The surface this nanobody covers is a short helix and the loops beside it, a mix of greasy side chains, threonines and a few charges. It belongs to a protein kinase domain-containing protein from an unclassified Streptomyces, and the sequence here may be just one domain of that protein.

The target: MEYVAPERARGTTAPGGDLFSLGVTLYEAVEGVSPFRRDTATETLTAVLFDPPPAMRRAGRLGSLILRLLEKNPEKRPTVTEALSELADQDRTIRRTVRVSASAAAPPDAVRRPEKRS

The starting nanobody: QVQLVESGGGLVQAGGSLRLSCAASGFTTDNAIMWWYRQAPGKEREWVAAINARNGRTWYADSVKGRFTISRDNAKNTVYLQMNSLKPEDTAVYYCNVMILLDYLDYLDYWGQGTQVTVSA

Predicted starting complex, target first:
Amino acid sequence: MEYVAPERARGTTAPGGDLFSLGVTLYEAVEGVSPFRRDTATETLTAVLFDPPPAMRRAGRLGSLILRLLEKNPEKRPTVTEALSELADQDRTIRRTVRVSASAAAPPDAVRRPEKRS
Amino acid sequence: QVQLVESGGGLVQAGGSLRLSCAASGFTTDNAIMWWYRQAPGKEREWVAAINARNGRTWYADSVKGRFTISRDNAKNTVYLQMNSLKPEDTAVYYCNVMILLDYLDYLDYWGQGTQVTVSA
């Protein structure tokens, strides 16, 4: 749930939804906590949809990239090429982790639409 | 069977007010987010306001913040949209939507038939 992009949660497919999931993964890896996990599924979903991620305290120079990956509007997120370029400039370890994670760590089908309206 | 029935639309002059209602039936869970959307002619449907059925938190699109208020009557399972300071660009068909969470990986969503709001200059 907390890895699903806001637009996917509303049933909209947009380019860069996997980048939001990467942003959540990186945020957790850096800060030690989920940016959007809450006590219930409903609260987690509304945090994904509407709550900004908390300010990062441990991210150093990566913080601005991670927060841009977590933009609610997919059009404001960096492209894959831009994200990889920024990671290559800042940290080879993070760049290596991103390449491995992006190829392997797609979340499960997180949201389906109702099949029929009565 | 989930059913949503909107009412309260109509014609109003700019600067006026309308109150939309959405009577919901066929579900009893508060694990739901209730929404108002609108669709103007030739445009994509867009969300306007949302309310968490359990805790009553609300959210608004920037275009309506400060002018529209979503609320819910817990006893009647009814959601309202109070629309104040109406503008011609608010002219649209307004839809009620309920998003019911089955678990953290799945949800069902239901739509009403819509109610027309027309704001004249």
């Amino acid at each position: 749930m907390e890895y699903v992009a806001p637009e996917r949660a509303r049933g909209t497919t947009a380019p860069g939804g996997d980048l939001f999931s990467l942003g959540v993964t990186l945020y957790e890896a850096v800060e030690g906590v989920s940016p959007f996990r809450r006590d219930t599924a409903t609260e987690t979903l509304t945090a994904v949809l509407f709550d900004p991620p908390p300010a990062m305290r441990r991210a150093g120079r990566l913080g601005s990239l991670i927060l841009r990956l977590l933009e609610k509007n997919p059009e404001k997120r960096p492209t894959v090429t831009e994200a990889l370029s920024e990671l290559a400039d800042q940290d080879r370890t993070i760049r290596r982790t991103v390449r491995v994670s992006a190829s392997a760590a797609a979340p499960p089908d997180a949201v389906r639409r109702p099949e029929k309206r009565s | 069977q989930v059913q949503l029935v909107e009412s309260g639309g109509g014609l109003v002059q700019a600067g006026g007010s309308l109150r939309l209602s959405c009577a919901a039936s066929g579900f009893t869970t508060d694990n739901a987010i209730m929404w108002w959307y609108r669709q103007a002619p030739g445009k994509e449907r867009e969300w306007v306001a949302a309310i968490n059925a359990r805790n009553g938190r609300t959210w608004y699109a920037d275009s309506v913040k400060g002018r529209f208020t979503i609320s819910r009557d817990n006893a009647k399972n009814t959601v309202y949209l109070q629309m104040n300071s109406l503008k011609p660009e608010d002219t649209a068909v307004y839809y009620c939507n309920v998003m019911i969470l089955l678990d953290y990986l799945d949800y069902l969503d239901y739509w009403g038939q819509g109610t027309q709001v027309t704001v004249s200059a």

All structures and outcomes here are computed from modelled interfaces, and none is measured. Residues are numbered sequentially along each chain, without an antibody numbering scheme. Each candidate is built on the baseline, the best design so far, and its changes carry forward only if it beats that baseline.

At the outset, the binder's I33 and W35 in CDR1 lie over the target's L45, T46, L49 and F50, and the binder's W47, A50 and W59 also gather around F50. CDR2 adds polar links, while CDR3 reaches toward the target's N-terminal stretch.

The first candidate, R54Y/N55Y, is predicted to hurt binding. In the baseline, these CDR2 residues hydrogen bond to the target's T40 and E43. Two bulky rings may be awkward replacements on that polar edge, but the model cannot place this variant reliably, so its contacts are unknown.

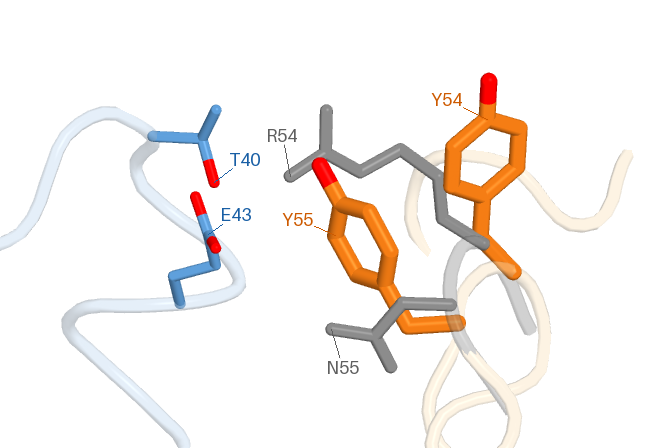
R54Y/N55Y near the target's T40 and E43, with old side chains in gray, new ones in orange and target residues in blue. Only one of the repeated predictions is pictured each time, with dashes for its possible hydrogen bonds; the text counts only contacts that most of the models share.

The Y107V/Y110P variant is predicted to bind more weakly than the baseline. In CDR3, Y107 hydrogen bonds to the backbone of the target's A9, which the shorter valine only brushes. Position 110 makes no lasting contact either way, though proline could reshape the loop, and the binder settles differently.

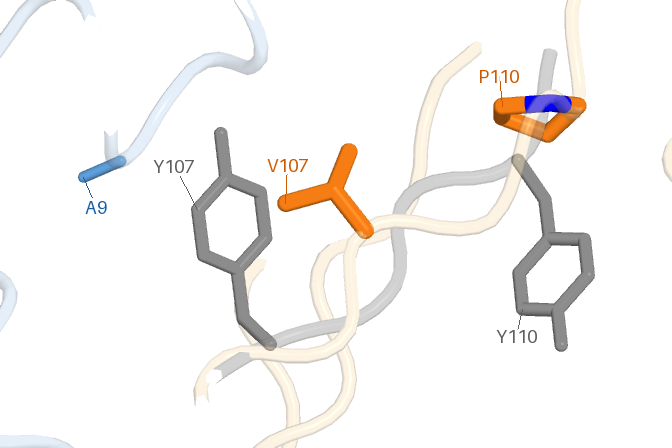
Y107V/Y110P near the target's A9, with the old binder laid onto the new pose.

In the model, N31D/L101V/Y104F makes the binder stickier, and it becomes the baseline. In CDR3, L101 rests against the target's T42 and L45, while the smaller valine sits against A41 and T42. Position 104 gives up its contacts with the target's M1 and A41, and position 31 in CDR1 still just grazes T42. These contacts don't explain the gain, and no single change can claim it.

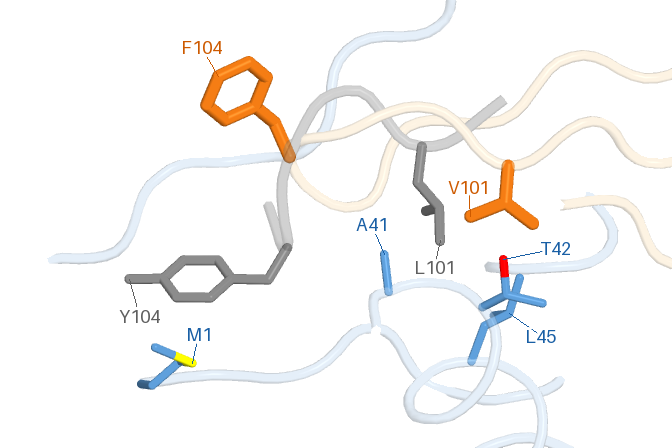
L101V and Y104F with the target's M1, A41, T42 and L45.

Next comes D31P/I33F/D106T, which is computed to neither help nor hurt. Phenylalanine at 33 keeps isoleucine's contacts with the target's L45 and T46 and adds T42, and the repositioned binder brings F104 against the target's R37, T40 and A41. Meanwhile, P31 and V101 lose touch with T42, and D106T removes a salt bridge to the target's R117. Gains and losses may simply cancel.

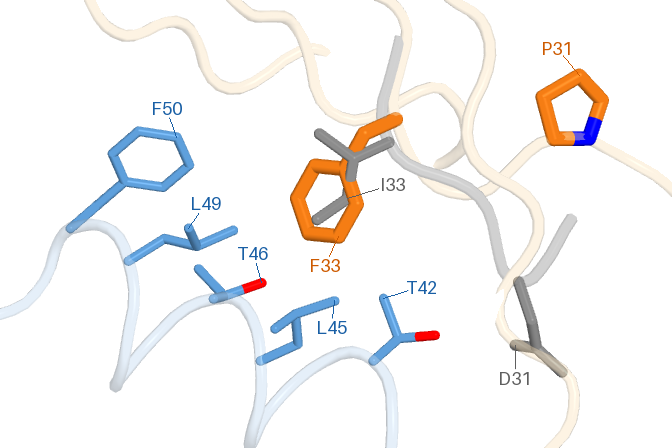
I33F and D31P with the target's T42, L45, T46, L49 and F50.

With A50F/N55Q/Y107I, we can expect weaker binding. The new ring at binder position 50 touches the target's T46 as well as F50, and Q55 leans on the target's E43. But I107 loses the hydrogen bond to the target's A9, and the binder moves, drawing I33 off T46. Both candidates that remove the ring at 107 fare poorly, which suggests it is useful.

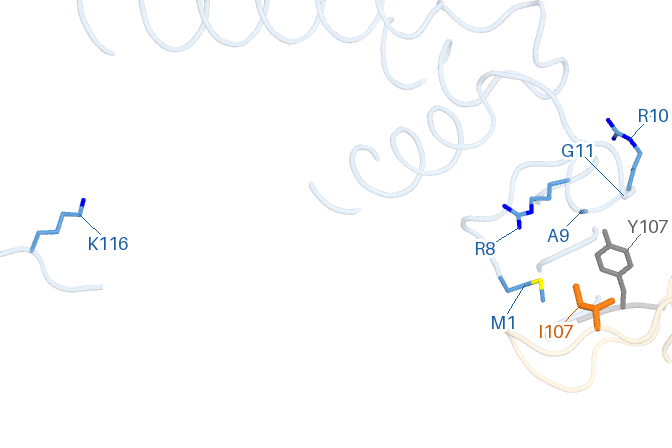
Y107I with the target's M1, R8, A9, R10, G11 and K116.

W59S/V101T leaves the modelled binder far less sticky. W59 in CDR2 spans the target's T46 and F50, whereas serine reaches only F50. T101 gains a hydrogen bond to the target's T42 but lets go of A41, and the binder's N52 and R57 pick up T46. The new contacts probably cannot replace the broad surface that tryptophan buries.

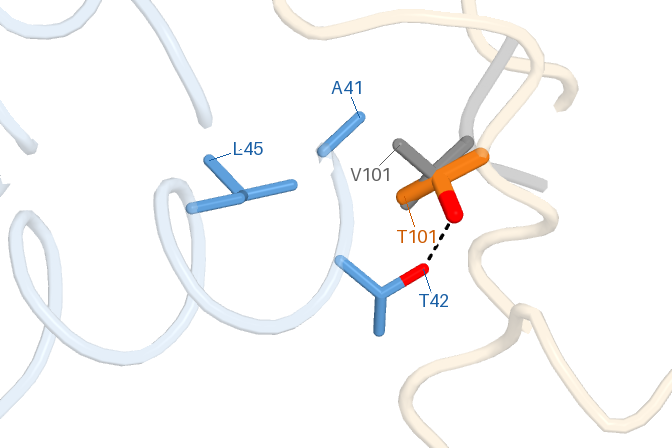
V101T with the target's A41, T42 and L45.

For M99E/L108Q, the prediction is that binding suffers. Both changes turn greasy CDR3 residues polar, and Q108 drops leucine's contact with the target's R117. E99 skims the target's A9 and L45 as methionine does, but a charge beside those nonpolar groups may be costly to shield from water.

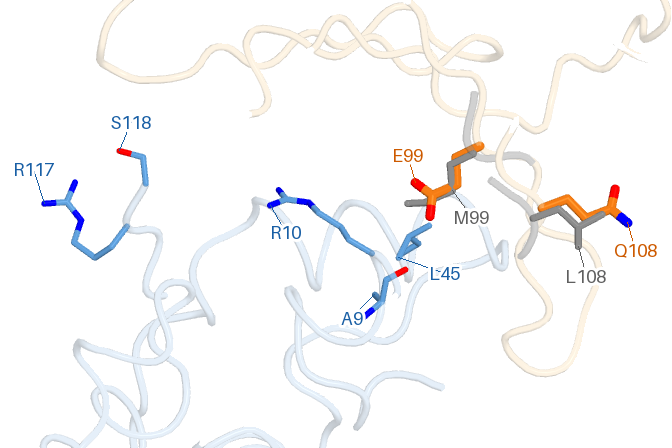
M99E/L108Q with the target's A9, R10, L45, R117 and S118.

The R57A/W59T variant is expected to bind far more weakly. Alanine erases the salt bridge between the binder's R57 and the target's D51, and threonine at 59 keeps the target's F50 but loses T46. Shrinking W59 has now featured in two large drops, a good hint of its value, although each involves a second change.

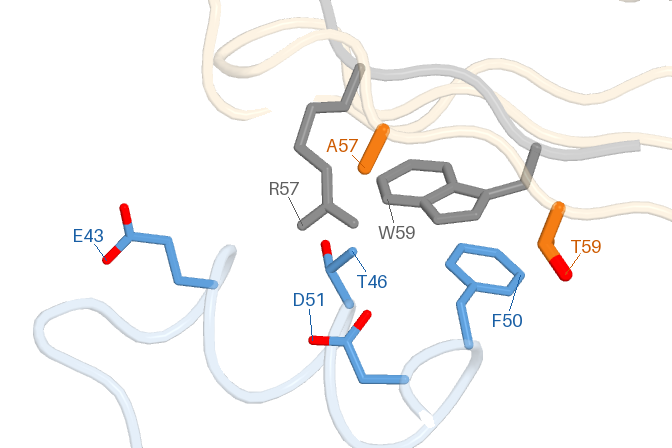
R57A/W59T with the target's E43, T46, F50 and D51.

I33V/V101F makes the binder less sticky in the model. F101 spreads across the target's M1, A41, T42 and L45, and F104 gains neighbours too, yet V33 falls short of the firm contact isoleucine makes with L45 and T46. Extra touches from CDR3 may not repay a looser fit at the centre, or the new ring may itself be crowded.

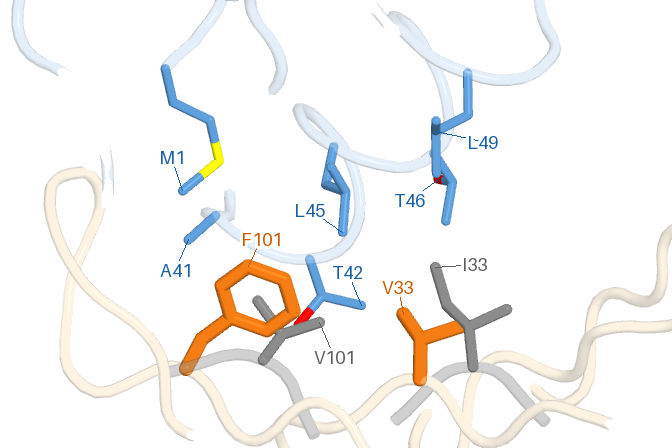
I33V/V101F with the target's M1, A41, T42, L45, T46 and L49.

Putting I33F/L102N through the same evaluation gives a predicted loss. As before, F33 adds the target's T42 while V101 loses it, so the ring seems to take over a contact from its neighbour. In CDR3, N102 swaps a faint touch on the target's R117 for one on A41, with little to show for its polar group.

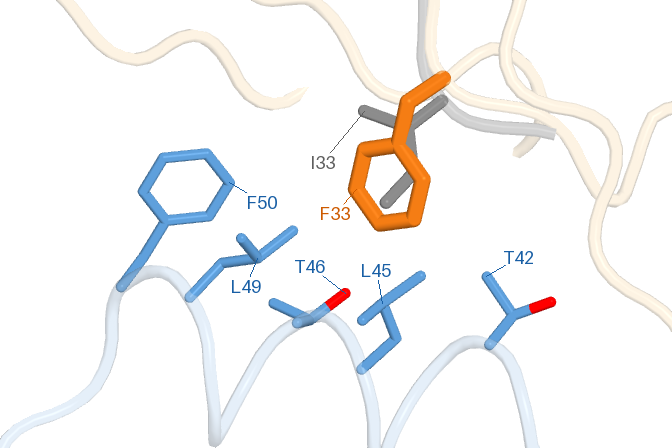
I33F with the target's T42, L45, T46, L49 and F50.

N52S/M99L is predicted to bind on par with the baseline, so it is not kept. S52 in CDR2 gives up only glancing contacts with the target's T42 and T46, and L99 stays loosely beside the target's A9 and L45. Scattered gains, including a hydrogen bond from the binder's D31 to T42, bring no net advantage. Unlike glutamate, leucine preserves the greasy character of position 99.

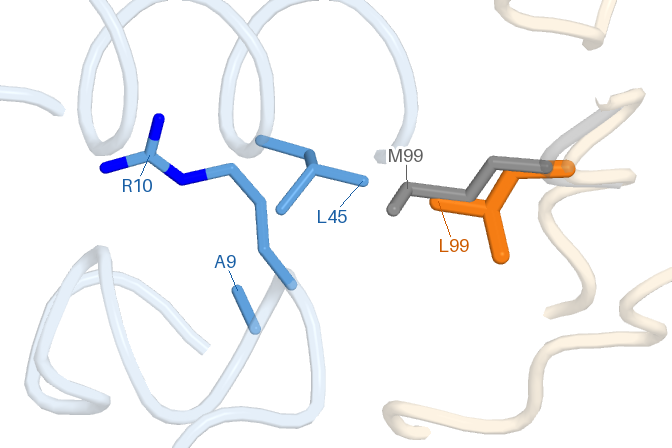
M99L with the target's A9, R10 and L45.

L105Y/Y107F renders the modelled binder stickier, and both changes join the baseline. F107 has no hydroxyl and loses the hydrogen bond to the target's A9, but its ring now lies against both A9 and L45. Y105 only skims the target's M1. The binder also resettles, letting F104 form a backbone hydrogen bond with M1 and meet the target's R37 and T40. The ring at 107 therefore looks more important than its hydrogen bond.

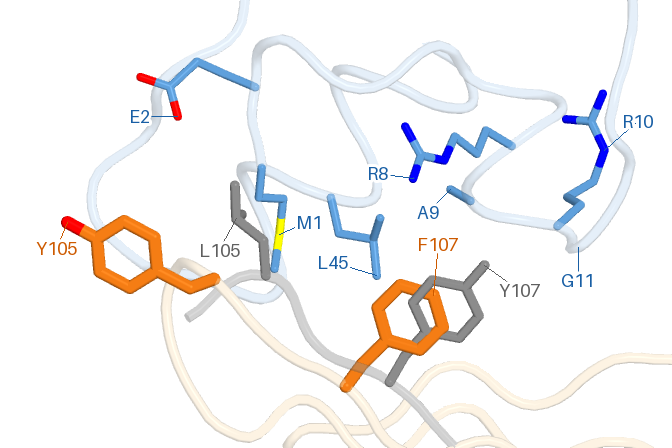
L105Y/Y107F with the target's M1, E2, R8, A9, R10, G11 and L45.

Evaluating V101R/F107Y predicts a large loss of binding. R101 leaves the target's A41 and T42 for L45, the restored tyrosine finds no stable contact, and F104 loses its hold on the target's M1, R37 and T40. Since earlier baselines tolerate Y107, the long, charged arginine is the likelier culprit, though the pair is not separated.

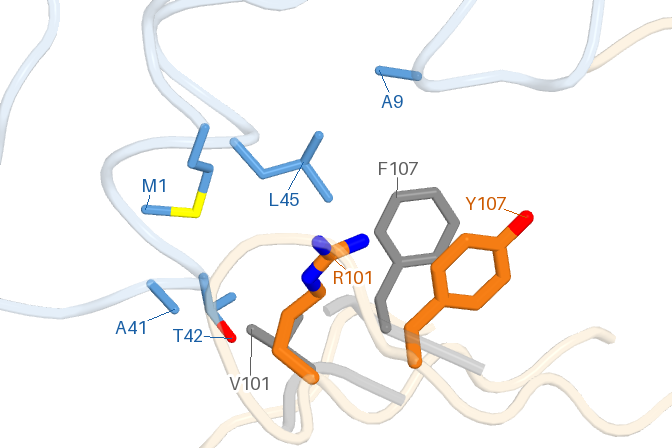
V101R/F107Y with the target's M1, A9, A41, T42 and L45.

The D31L/R57Y variant is expected to be a weaker binder. Neither new side chain holds on to the target, and tyrosine cannot supply the positive charge that pairs with the target's D51. The binder's R54 forms a salt bridge with the target's E43, apparently without making up the difference.

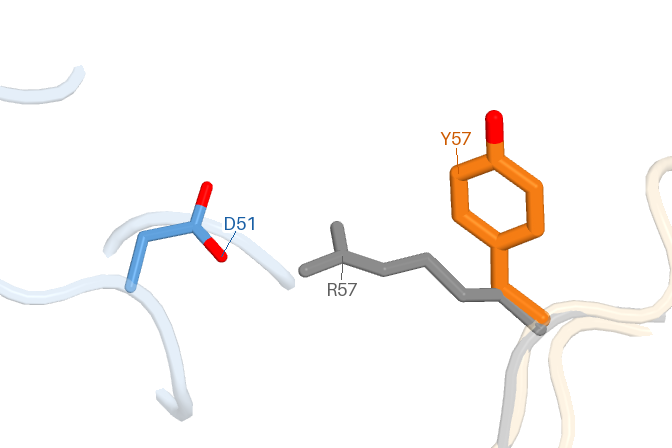
R57Y with the target's D51.

With I33N/W35L/F104N, the computed grip becomes far weaker. W35 in CDR1 covers the target's R10, L49 and F50, while leucine keeps only F50. N33 trades the target's L45 for a hydrogen bond to the T42 backbone. N104 retains the backbone bond to the target's M1 but sheds the ring's contacts, and the binder shifts. Hydrogen bonds seem poor compensation for so much lost nonpolar surface.

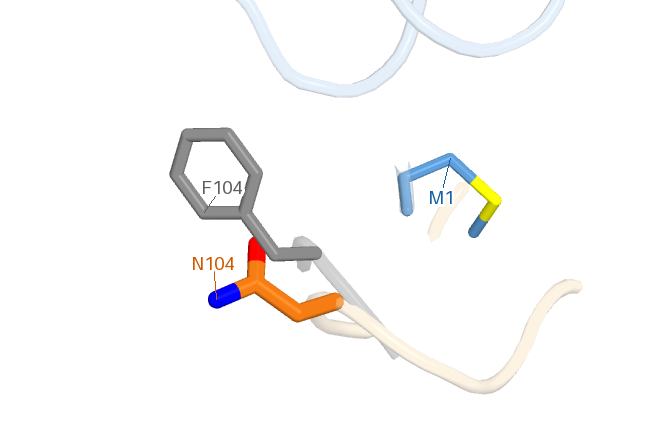
F104N with the target's M1, with the old binder laid onto the new pose.

D103R/F104S is predicted to hurt binding. Neither new CDR3 residue stays in contact, so the phenylalanine's hold on the target's M1, R37, T40, A41 and T44 disappears. The binder's Y105 picks up M1 and A41, but F107 slips off the target's L45. A large side chain at 104 may help seat the whole loop.

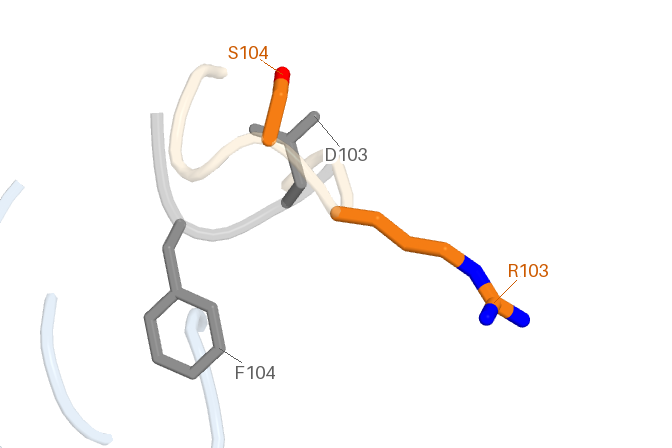
D103R/F104S, with the old binder laid onto the new pose and no target residue close enough to be drawn.

For I33H/D103F, we can expect much weaker binding. Histidine puts a polar ring where isoleucine meets the target's L45 and T46, and phenylalanine replaces an aspartate that hardly reaches the target's M1 and A41. The model finds no trustworthy arrangement, so the cause stays uncertain.

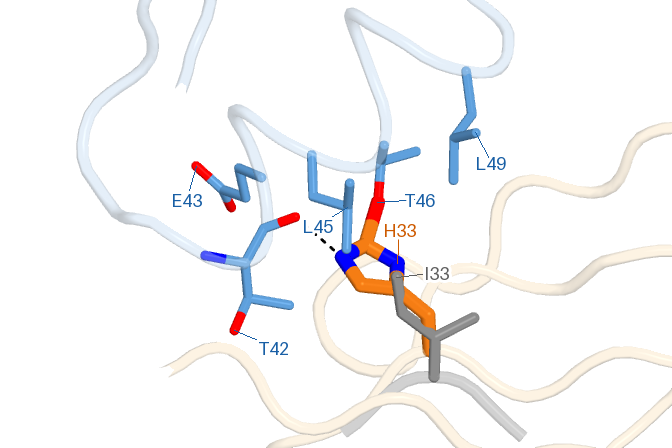
I33H with the target's T42, E43, L45, T46 and L49.

N52D/L108P makes the binder stickier in the model, and it takes over as the baseline. D52 grazes the target's T42 and T46 just as asparagine does, and position 108 has no persistent contact before or after. The visible difference is at the binder's F104, which gives up the target's R37, T40 and the M1 backbone bond to nestle among M1, Y3, V4, T44, L45 and V48. Proline may steer CDR3 toward this greasier spot, but its effect is not isolated.

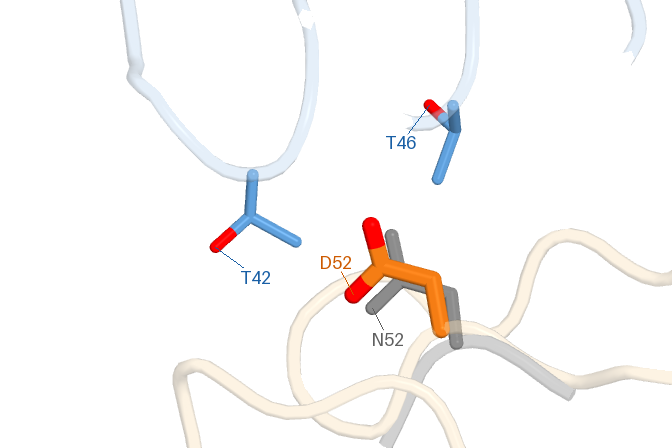
N52D with the target's T42 and T46.

D103G/F104M comes out as a predicted loss. Methionine reaches only the target's M1 and A41, leaving most of the phenylalanine's site, and the binder's Y105 loses a hydrogen bond to the backbone of the target's E2. Being greasy may not be enough at 104 without a ring's shape, and glycine may also loosen the loop.

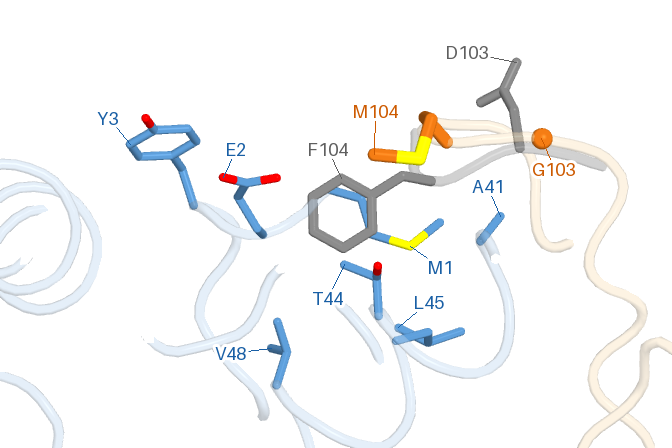
D103G/F104M with the target's M1, E2, Y3, A41, T44, L45 and V48.

The best design overall carries N31D/N52D/L101V/Y104F/L105Y/Y107F/L108P. Its interface is modelled with confidence, and its predicted binding is far better than that of the starting nanobody.

Its sequence: QVQLVESGGGLVQAGGSLRLSCAASGFTTDDAIMWWYRQAPGKEREWVAAIDARNGRTWYADSVKGRFTISRDNAKNTVYLQMNSLKPEDTAVYYCNVMIVLDFYDFPDYWGQGTQVTVSA

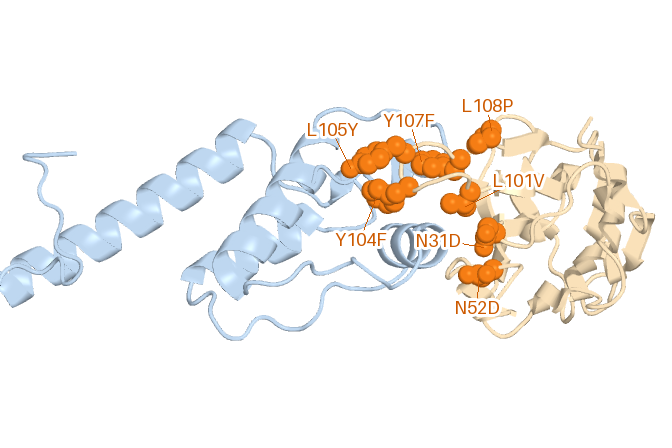
The whole final complex, with the target in pale blue, the binder in pale orange and side chains that differ from the start as orange spheres.

What the predictions favor against this target is broad nonpolar cover of the helix. That means tryptophans at binder positions 35 and 59, joined by W47 and a small A50 around the target's F50, and isoleucine at 33 over the target's L45 and T46. At the edge, they favor arginine at 57 to pair with the target's D51.

In CDR3, they favor a compact valine at 101 against the target's A41 and T42, phenylalanine at 104 in the hollow around the target's Y3, L45 and V48, and another phenylalanine at 107 across A9 and L45. Tyrosine at 105 adds contact with the target's M1 and E2 backbone, and proline at 108 may help shape the loop from outside the interface.

Because the changes come in groups, each of these preferences is an inference. With that caveat, the predictions argue against shrinking the tryptophans, removing the charge at 57, losing the rings at 104 and 107, or putting polar or charged side chains at 33, 99 and 101, even when they offer a new hydrogen bond.